# Shaping a nanobody against a DUF3791 protein

A lone phenylalanine sits among the polar, charged and aliphatic side chains of a mostly helical site on our target, a DUF3791 domain-containing protein from Bacillota. Its ring offers a flat, nonpolar surface, while the same helix continues into a stretch rich in acids and lysines.

The target sequence: MKEEILNQEVFSFIIYMIHACANRWKKTAAQVYFALKQSGCLNHYLIPNYDILHTQSTDFVVKDIEEYLVKKEVIV

The starting nanobody (VHH): QVQLQESGGGLVQPGGSLRLSCAASGFTFSTYVMSWVRQAPGEGREWVSGILRNSGDTDYADSVKGRFTIARDNVKNTLYLLMDSLKSDDTAVYYCAKTYLDISSPGGRLSTSWGQGTQVTVSS

The two are predicted to dock like this:
């Protein structure tokens, strides 16, 4: 039950961040999802670091993701 | 051989100030988001503040906003936390952290490196 609730919170955070990036970058949620998945940002950065990242401001996390994608040479 | 060494903690009265430092070595400091995390006795870790790699943009937990200032010196490979208007609730061990994404690790687990921590005690 506690793990199930945490998984729901992680999922909601990921969906929230996909839409925040989509709005900022003027892209669709699908385009953002694909970029985050292909870069490894989704599975290797956002999901494992939920406990820290979800306490940070939306703007800070979006900018962090942008810097991650530049480092991985992914343009959105 | 990532190494992070926190310093600058101590005993201080409420309303006092401290400056924490974190000396970093064994990695390219300027390419990582750096943060301060604290842990009070018997509690989980609480993110305090973070600072981005290039822009120097900063963010703070609501509990410390307006009182703490994070800074980095990419020439000296040092992270700082200036703490003002300290309260008893700020009593904790303070750690500097880098998020290290080990691309070679199966399963995608993040390898976060922590220092030994520096104790901050705020008491009257």
């Amino acid at each position: 039950m506690k793990e199930e609730i945490l998984n729901q919170e992680v999922f909601s955070f990921i969906i929230y961040m996909i839409h925040a990036c989509a709005n900022r970058w003027k892209k669709t949620a699908a385009q953002v999802y694909f970029a985050l998945k292909q870069s490894g940002c989704l599975n290797h950065y956002l999901i494992p670091n939920y406990d820290i990242l979800h306490t940070q401001s939306t703007d800070f996390v979006v900018k962090d993701i942008e810097e991650y994608l530049v480092k991985k040479e992914v343009i959105v | 051989q990532v190494q992070l060494q926190e310093s600058g903690g101590g005993l201080v009265q409420p309303g006092g100030s401290l400056r924490l430092s974190c000396a970093a070595s064994g990695f390219t400091f300027s390419t990582y988001v750096m943060s301060w995390v604290r842990q009070a006795p018997g509690e989980g870790r609480e993110w305090v503040s973070g600072i981005l790699r290039n822009s120097g943009d900063t963010d703070y937990a609501d509990s410390v906003k307006g009182r703490f200032t994070i800074a980095r010196d990419n020439v000296k490979n040092t992270l700082y936390l200036l703490m003002d208007s300290l309260k008893s609730d700020d009593t904790a061990v303070y750690y500097c952290a880098k998020t290290y994404l080990d691309i070679s690790s199966p399963g995608g687990r993040l390898s976060t490196s922590w220092g030994q921590g520096t104790q901050v005690t705020v008491s009257s």

Every complex described here is a computed model, and every outcome is a prediction drawn from such models, with nothing measured. A script picks the changes and applies them to the best design so far, called the reference. Residues are numbered sequentially along each chain, without an antibody numbering scheme, which makes that phenylalanine target F60. CDR1, CDR2 and CDR3 are the binder's three variable loops.

1. The binder's CDR2 takes G50R, D57N, T58I and D59N, and the mutant ranks worse than the starting design. Together the changes remove two acids, add an arginine and replace a hydroxyl-bearing side chain with a nonpolar one. Neither design can be placed reliably on the target, so no contact explains the result.

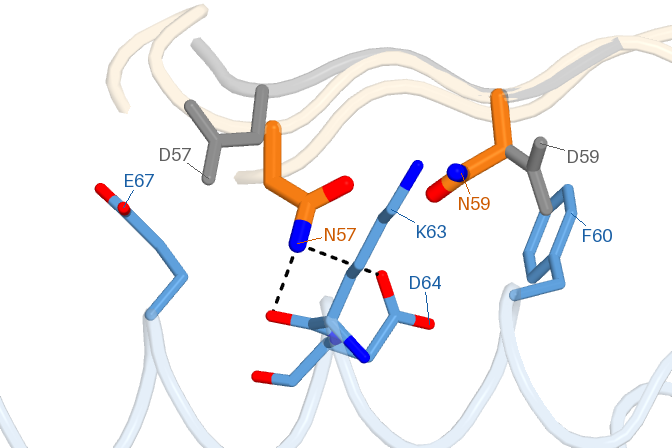
Binder changes D59N and D57N, with the old binder laid onto the new pose, show old side chains in gray, new ones in orange and target F60, K63, D64 and E67 in blue. Only one of the repeated predictions is pictured each time, with dashes for its possible hydrogen bonds; the text counts only contacts that most of the models share.

2. F29V, in CDR1, scores below the starting design. A phenylalanine here often supports the loop from within, and valine may be too small for that job. With the binding arrangement still uncertain, this is only a guess.

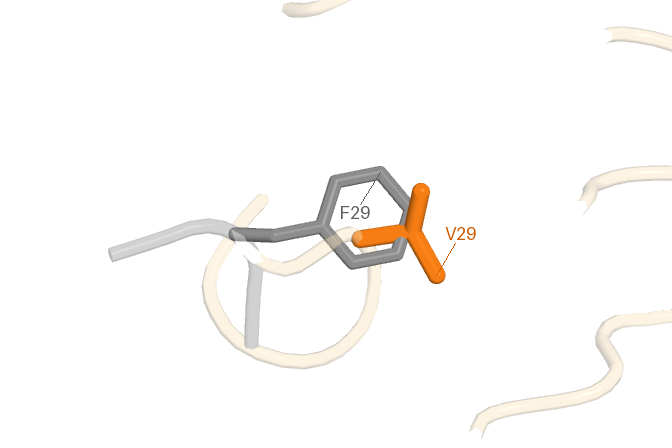
Binder change F29V is shown with no target residue close enough to draw.

3. V33T in CDR1 and S104N in CDR3 are predicted to improve binding, and the mutant becomes the reference. The nanobody now takes a definite position, with its T33 lying against target F60 and D64 and hydrogen bonding to D64. Threonine has roughly the shape of valine but carries a hydroxyl, which suits a spot between a ring and an acid. Binder N104 makes no lasting contact, though the pair's effects cannot be separated.

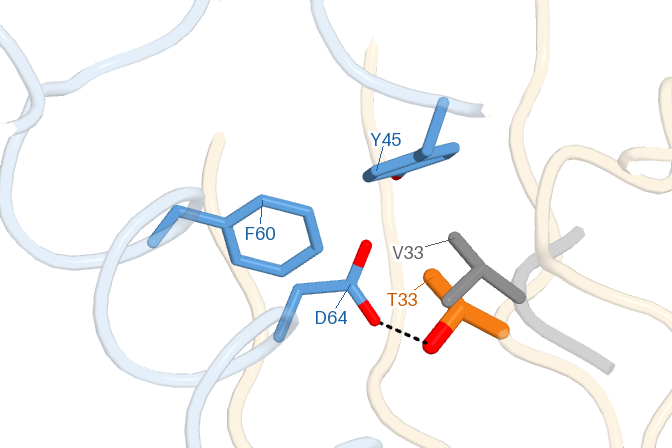
Binder change V33T appears with target Y45, F60 and D64.

4. T31N in CDR1, with I103D, S105W and L110V in CDR3, ranks about level with the reference and is not kept. Binder N31 turns a faint contact with target K71 into a hydrogen bond, and W105 reaches target S39, G40 and H44, where serine only grazed K72. Meanwhile, binder position 103 stops packing against target K71, and V110 keeps target H44 but loses Y45. The gains and losses may simply cancel.

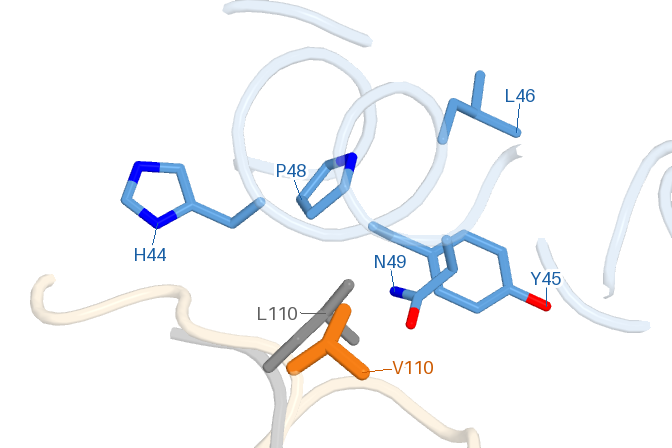
Binder change L110V is drawn beside target H44, Y45, L46, P48 and N49.

5. Y100G, in CDR3, gives a better predicted binder and is carried forward. The tyrosine rests against target Y68, whereas glycine only brushes target Y45 and D64. Elsewhere, binder L101 gains contact with target I65, and the binder's framework residue W47 moves from target I52 to S57. Removing the ring plausibly lets its neighbors settle more comfortably, so a side chain that touches the target is not necessarily helping.

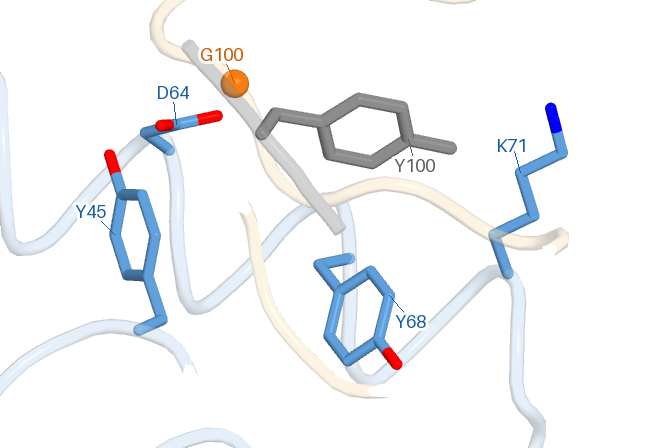
Binder change Y100G is seen with target Y45, D64, Y68 and K71.

6. T33V in CDR1 joins L101G, P106R and S111G in CDR3, and the calculation favors the set, making it the reference. The restored binder V33 keeps target F60 but gives up D64. Binder position 101 trades packing against target C41, Y45, I65 and Y68 for glancing contacts, G111 skims target P48 and N49, and R106 finds no steady partner. The nanobody also shifts: its S35 now hydrogen bonds to target Q56, and its T99 both bonds to and leans on target Y45, while its W47 and L110 each lose some packing. A slimmer, more flexible CDR3 may allow this new seating, but no single change can claim the gain.

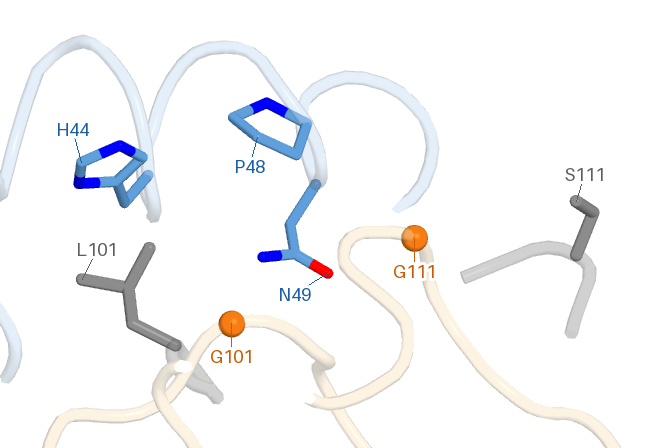
Binder changes L101G and S111G appear near target H44, P48 and N49, with the old binder laid onto the new pose.

7. With R109P in CDR3, the mutant ranks better and takes over as the reference. Neither arginine nor proline holds a contact with the target here, but the backbone of binder I103 gains a hydrogen bond to target K72. Proline restricts backbone motion, so it may help indirectly by steadying the loop in a useful shape.

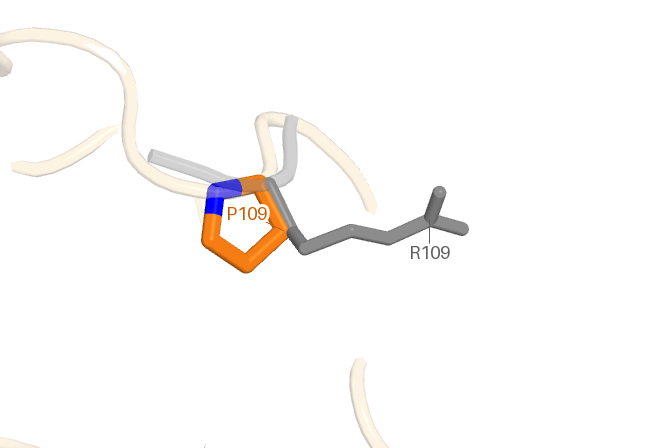
Binder change R109P is shown without target residues, as none lies close enough.

8. L52H, R53H and N54K in CDR2, plus G111M in CDR3, score far below the reference. Before the changes, binder L52 lies across target F60, K63, D64 and E67, binder R53 forms salt bridges with target D64 and E67, and the backbone of binder N54 bonds to that same E67. Afterward the model finds no dependable placement. Histidine is shorter than arginine and mostly neutral, so lost charge pairing is one likely cause among several.

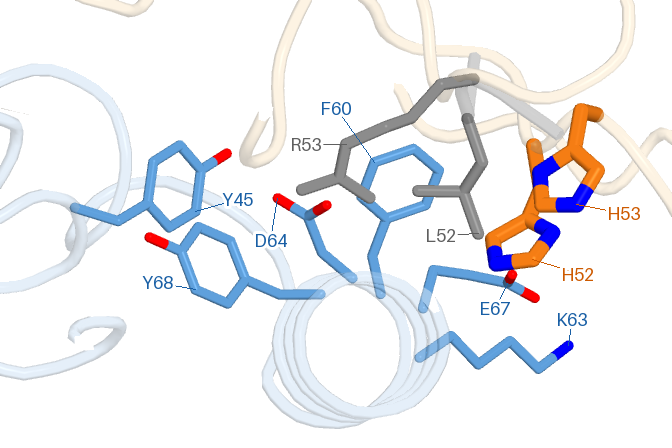
Binder changes L52H and R53H are shown with target Y45, F60, K63, D64, E67 and Y68.

9. R53N alone, in CDR2, is predicted to impair binding severely. The salt bridges to target D64 and E67 disappear, and asparagine makes only slight contact with target E67 and K71. Binder S35 also loses its bond to target Q56, and binder I103 leaves target Y68. Arginine's reach and positive charge appear to anchor the nanobody in a way that a short, neutral amide cannot.

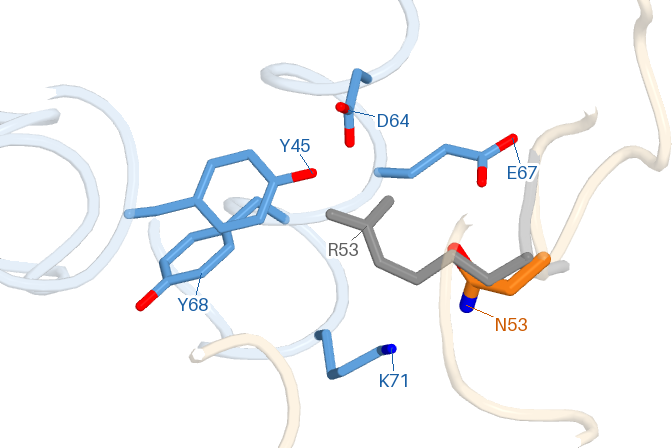
Binder change R53N is drawn with target Y45, D64, E67, Y68 and K71.

10. Pairing S55G in CDR2 with N104Q in CDR3 yields a much poorer predicted binder. Binder S55 hydrogen bonds to target E67 through both backbone and side chain, and glycine keeps neither bond. The framework also loses packing between binder V37 and target I52, and between binder W47 and target T55 and F60. Position 104 has no stable contact either way, so the missing serine is the likelier cause, although it is not tested alone.

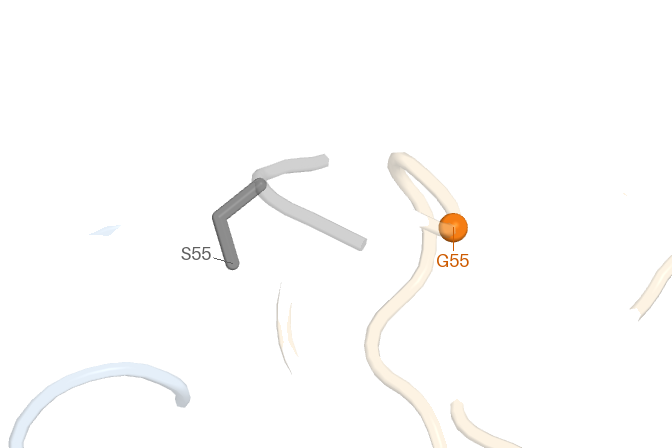
Binder change S55G is shown with the old binder laid onto the new pose and no target residue near enough to draw.

11. I103E, in CDR3, leaves the ranking essentially unchanged, and the reference stands. Isoleucine packs against target Y68, K71 and K72, with a backbone bond to K72. Glutamate engages only K72, through packing and a salt bridge. The charge pair seems to repay roughly what the lost contacts cost.

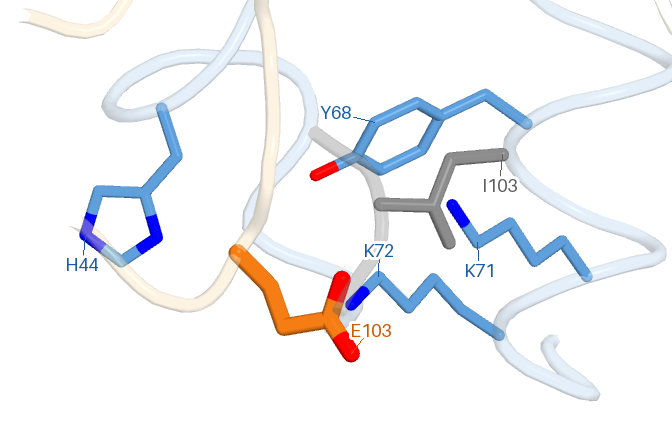
Binder change I103E appears with target H44, Y68, K71 and K72, the old binder laid onto the new pose.

12. S35D, in CDR1, is strongly disfavored by the calculation. Aspartate still hydrogen bonds to target Q56 and adds contact with target I52, while binder I103 loses its backbone bond to target K72. Those contacts alone hardly explain so large a drop. One possibility is the cost of stripping water from a charged group to seat it beside a nonpolar isoleucine.

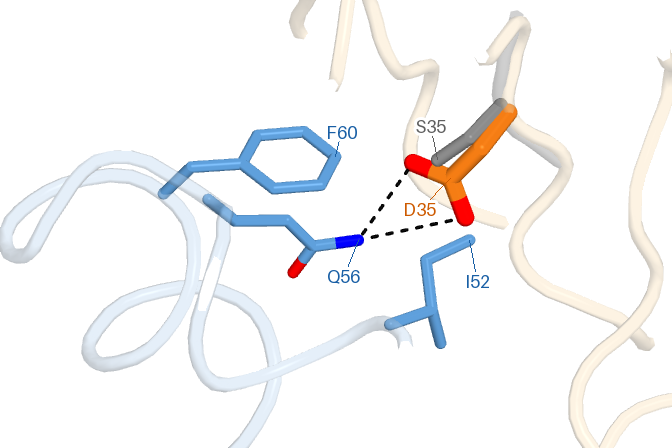
Binder change S35D is seen beside target I52, Q56 and F60.

13. The CDR2 mutant R53G ranks far worse. Glycine retains the backbone bond to target E67 but cannot form salt bridges. The nanobody shifts, bringing its T31 and Y32 to target K71, while its V33 slips from target F60 to D64 and its S35 releases target Q56. Alongside R53N, this suggests that the arginine side chain itself is what matters.

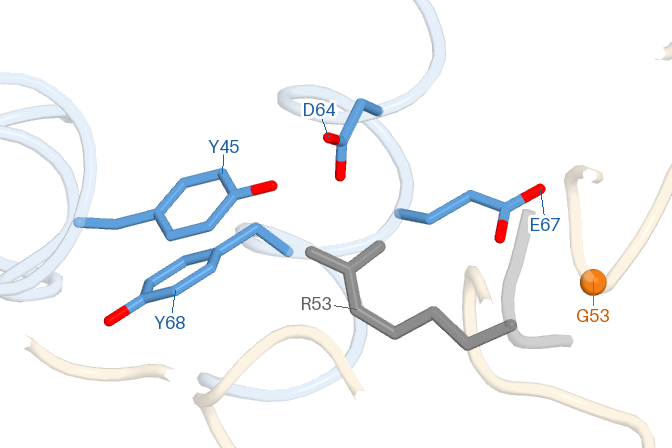
Binder change R53G is shown with target Y45, D64, E67 and Y68.

14. S35H, L52H, D57W and N104W, spread over all three loops, make a far poorer predicted binder. In the reference, binder S35 bonds to target Q56 and binder L52 lies along the helix bearing target F60. Binder D57 only skirts that helix, and N104 has no steady partner. The mutant has no convincing placement, perhaps because bulky rings disrupt a close fit, but the blame cannot be divided.

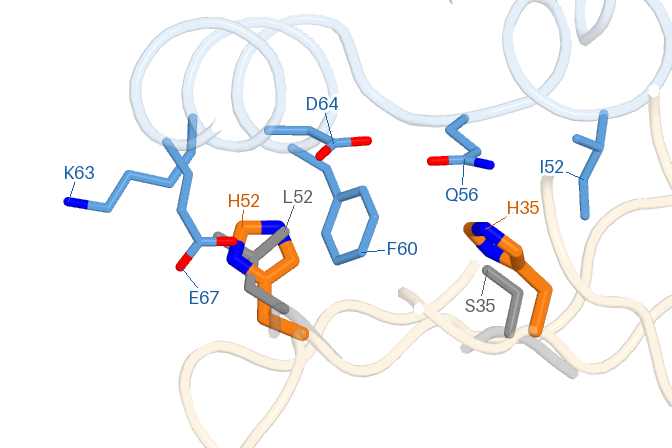
Binder changes L52H and S35H are drawn with target I52, Q56, F60, K63, D64 and E67.

15. S35T in CDR1 and G111R in CDR3 together score far below the reference. Binder T35 touches target I52 but lacks serine's hydrogen bond to target Q56, and binder V37 loses its own contact with I52. Binder R111, like the glycine before it, merely grazes target P48 and N49. Added bulk at either position could be responsible.

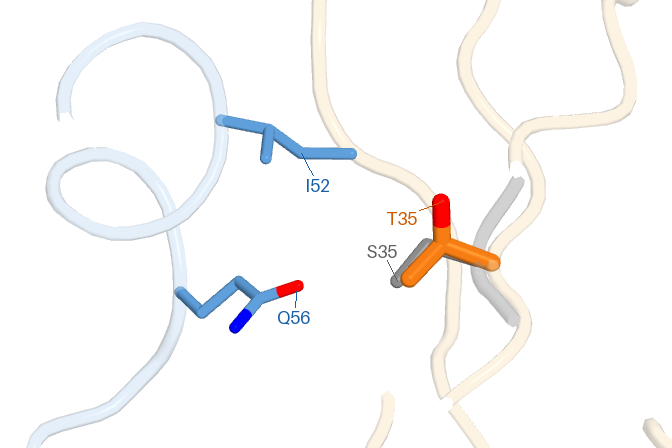
Binder change S35T appears next to target I52 and Q56.

16. G111W, in CDR3, is predicted to impair binding greatly. For all its size, tryptophan makes only the same faint contacts with target P48 and N49, and the neighboring binder L110 comes away from P48. Glycine may permit a backbone shape or a close approach that the large ring prevents.

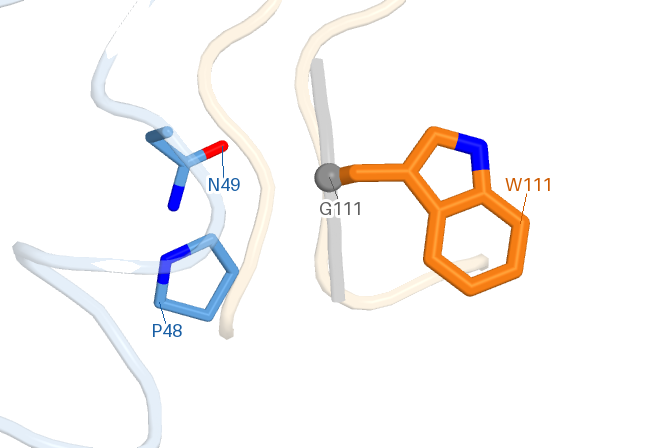
Binder change G111W is shown beside target P48 and N49.

17. R53N in CDR2, combined with I103R in CDR3, ranks worse. Binder N53 again loses the salt bridges. Binder R103 leaves target K71 and K72, stays against Y68, and forms a salt bridge with target D64 and a hydrogen bond with target Y45. The drop is smaller than for R53N alone, which suggests that an arginine arriving from another loop partly compensates.

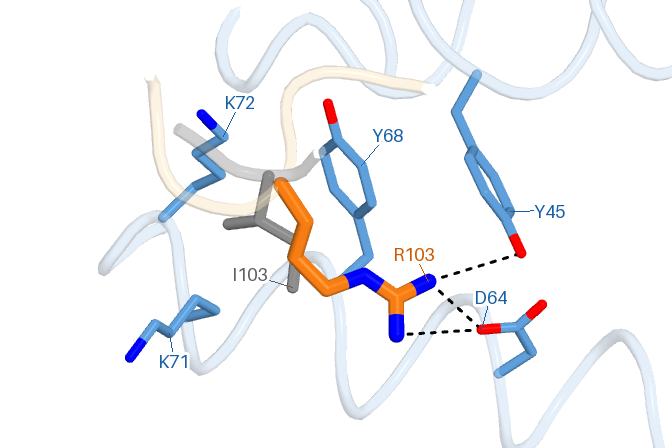
Binder change I103R is seen with target Y45, D64, Y68, K71 and K72.

18. V33Y in CDR1, R53N in CDR2, and L110F and T112V in CDR3 are heavily disfavored by the calculation. No reliable complex emerges. Larger rings replace binder V33, which rests on target F60, and binder L110, which rests on target P48. Valine also lacks the hydroxyl with which binder T112 bonds to target N49 and D51. Since R53N is very costly by itself, the mutant says little about the other three changes.

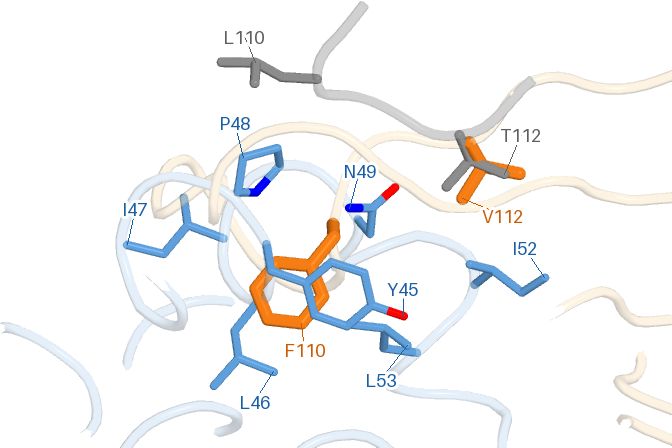
Binder changes L110F and T112V, with the mutant laid onto the earlier design's pose, appear near target residues including Y45, P48, N49 and I52.

The best design overall is mutant 7, which ranks far better than the start and has a moderately confident predicted interface. Because position 33 returns to valine, all its differences from the start lie in CDR3: Y100G, L101G, S104N, P106R, R109P and S111G.

Its sequence: QVQLQESGGGLVQPGGSLRLSCAASGFTFSTYVMSWVRQAPGEGREWVSGILRNSGDTDYADSVKGRFTIARDNVKNTLYLLMDSLKSDDTAVYYCAKTGGDINSRGGPLGTSWGQGTQVTVSS

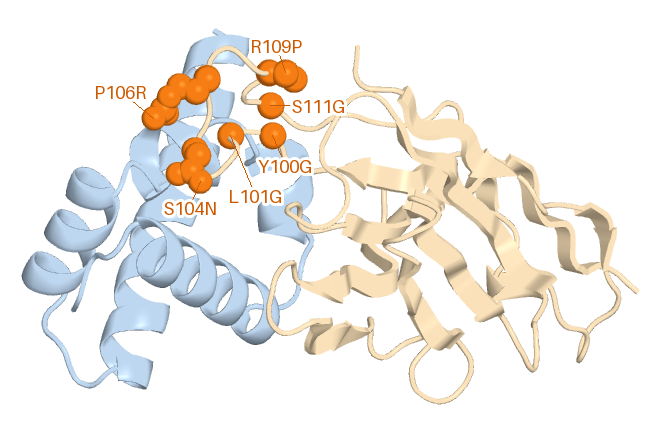
The whole final complex shows the target in pale blue and the binder in pale orange, with side chains that differ from the start as orange spheres.

What the predictions favor most clearly is a CDR2 that matches the target's acids, D64 and E67. That means a long, positive arginine at binder position 53, with leucine at 52 lying along the helix and the backbone of N54 and the serine at 55 bonding to E67. Nearby, binder V33, W47 and D59 cover target F60, binder V37 and W114 meet target I52, and a small, neutral serine at binder position 35 bonds to target Q56.

In CDR3, the calculation favors glycine at 100 and proline at 109, along with the glycines at 101 and 111 that arrive as part of a set. These probably shape the loop so that binder T99 meets target Y45, binder L110 meets target P48, and the hydroxyl of binder T112 reaches target N49 and D51. Binder position 103, beside target K72, accepts isoleucine or glutamate about equally. The changes to avoid, by these predictions, are removing the arginine at 53, putting an acid at 35 and placing a bulky side chain at 111. Evidence from combined changes also argues, less firmly, against enlarging position 35, putting histidine at 52 or giving up the serine at 55.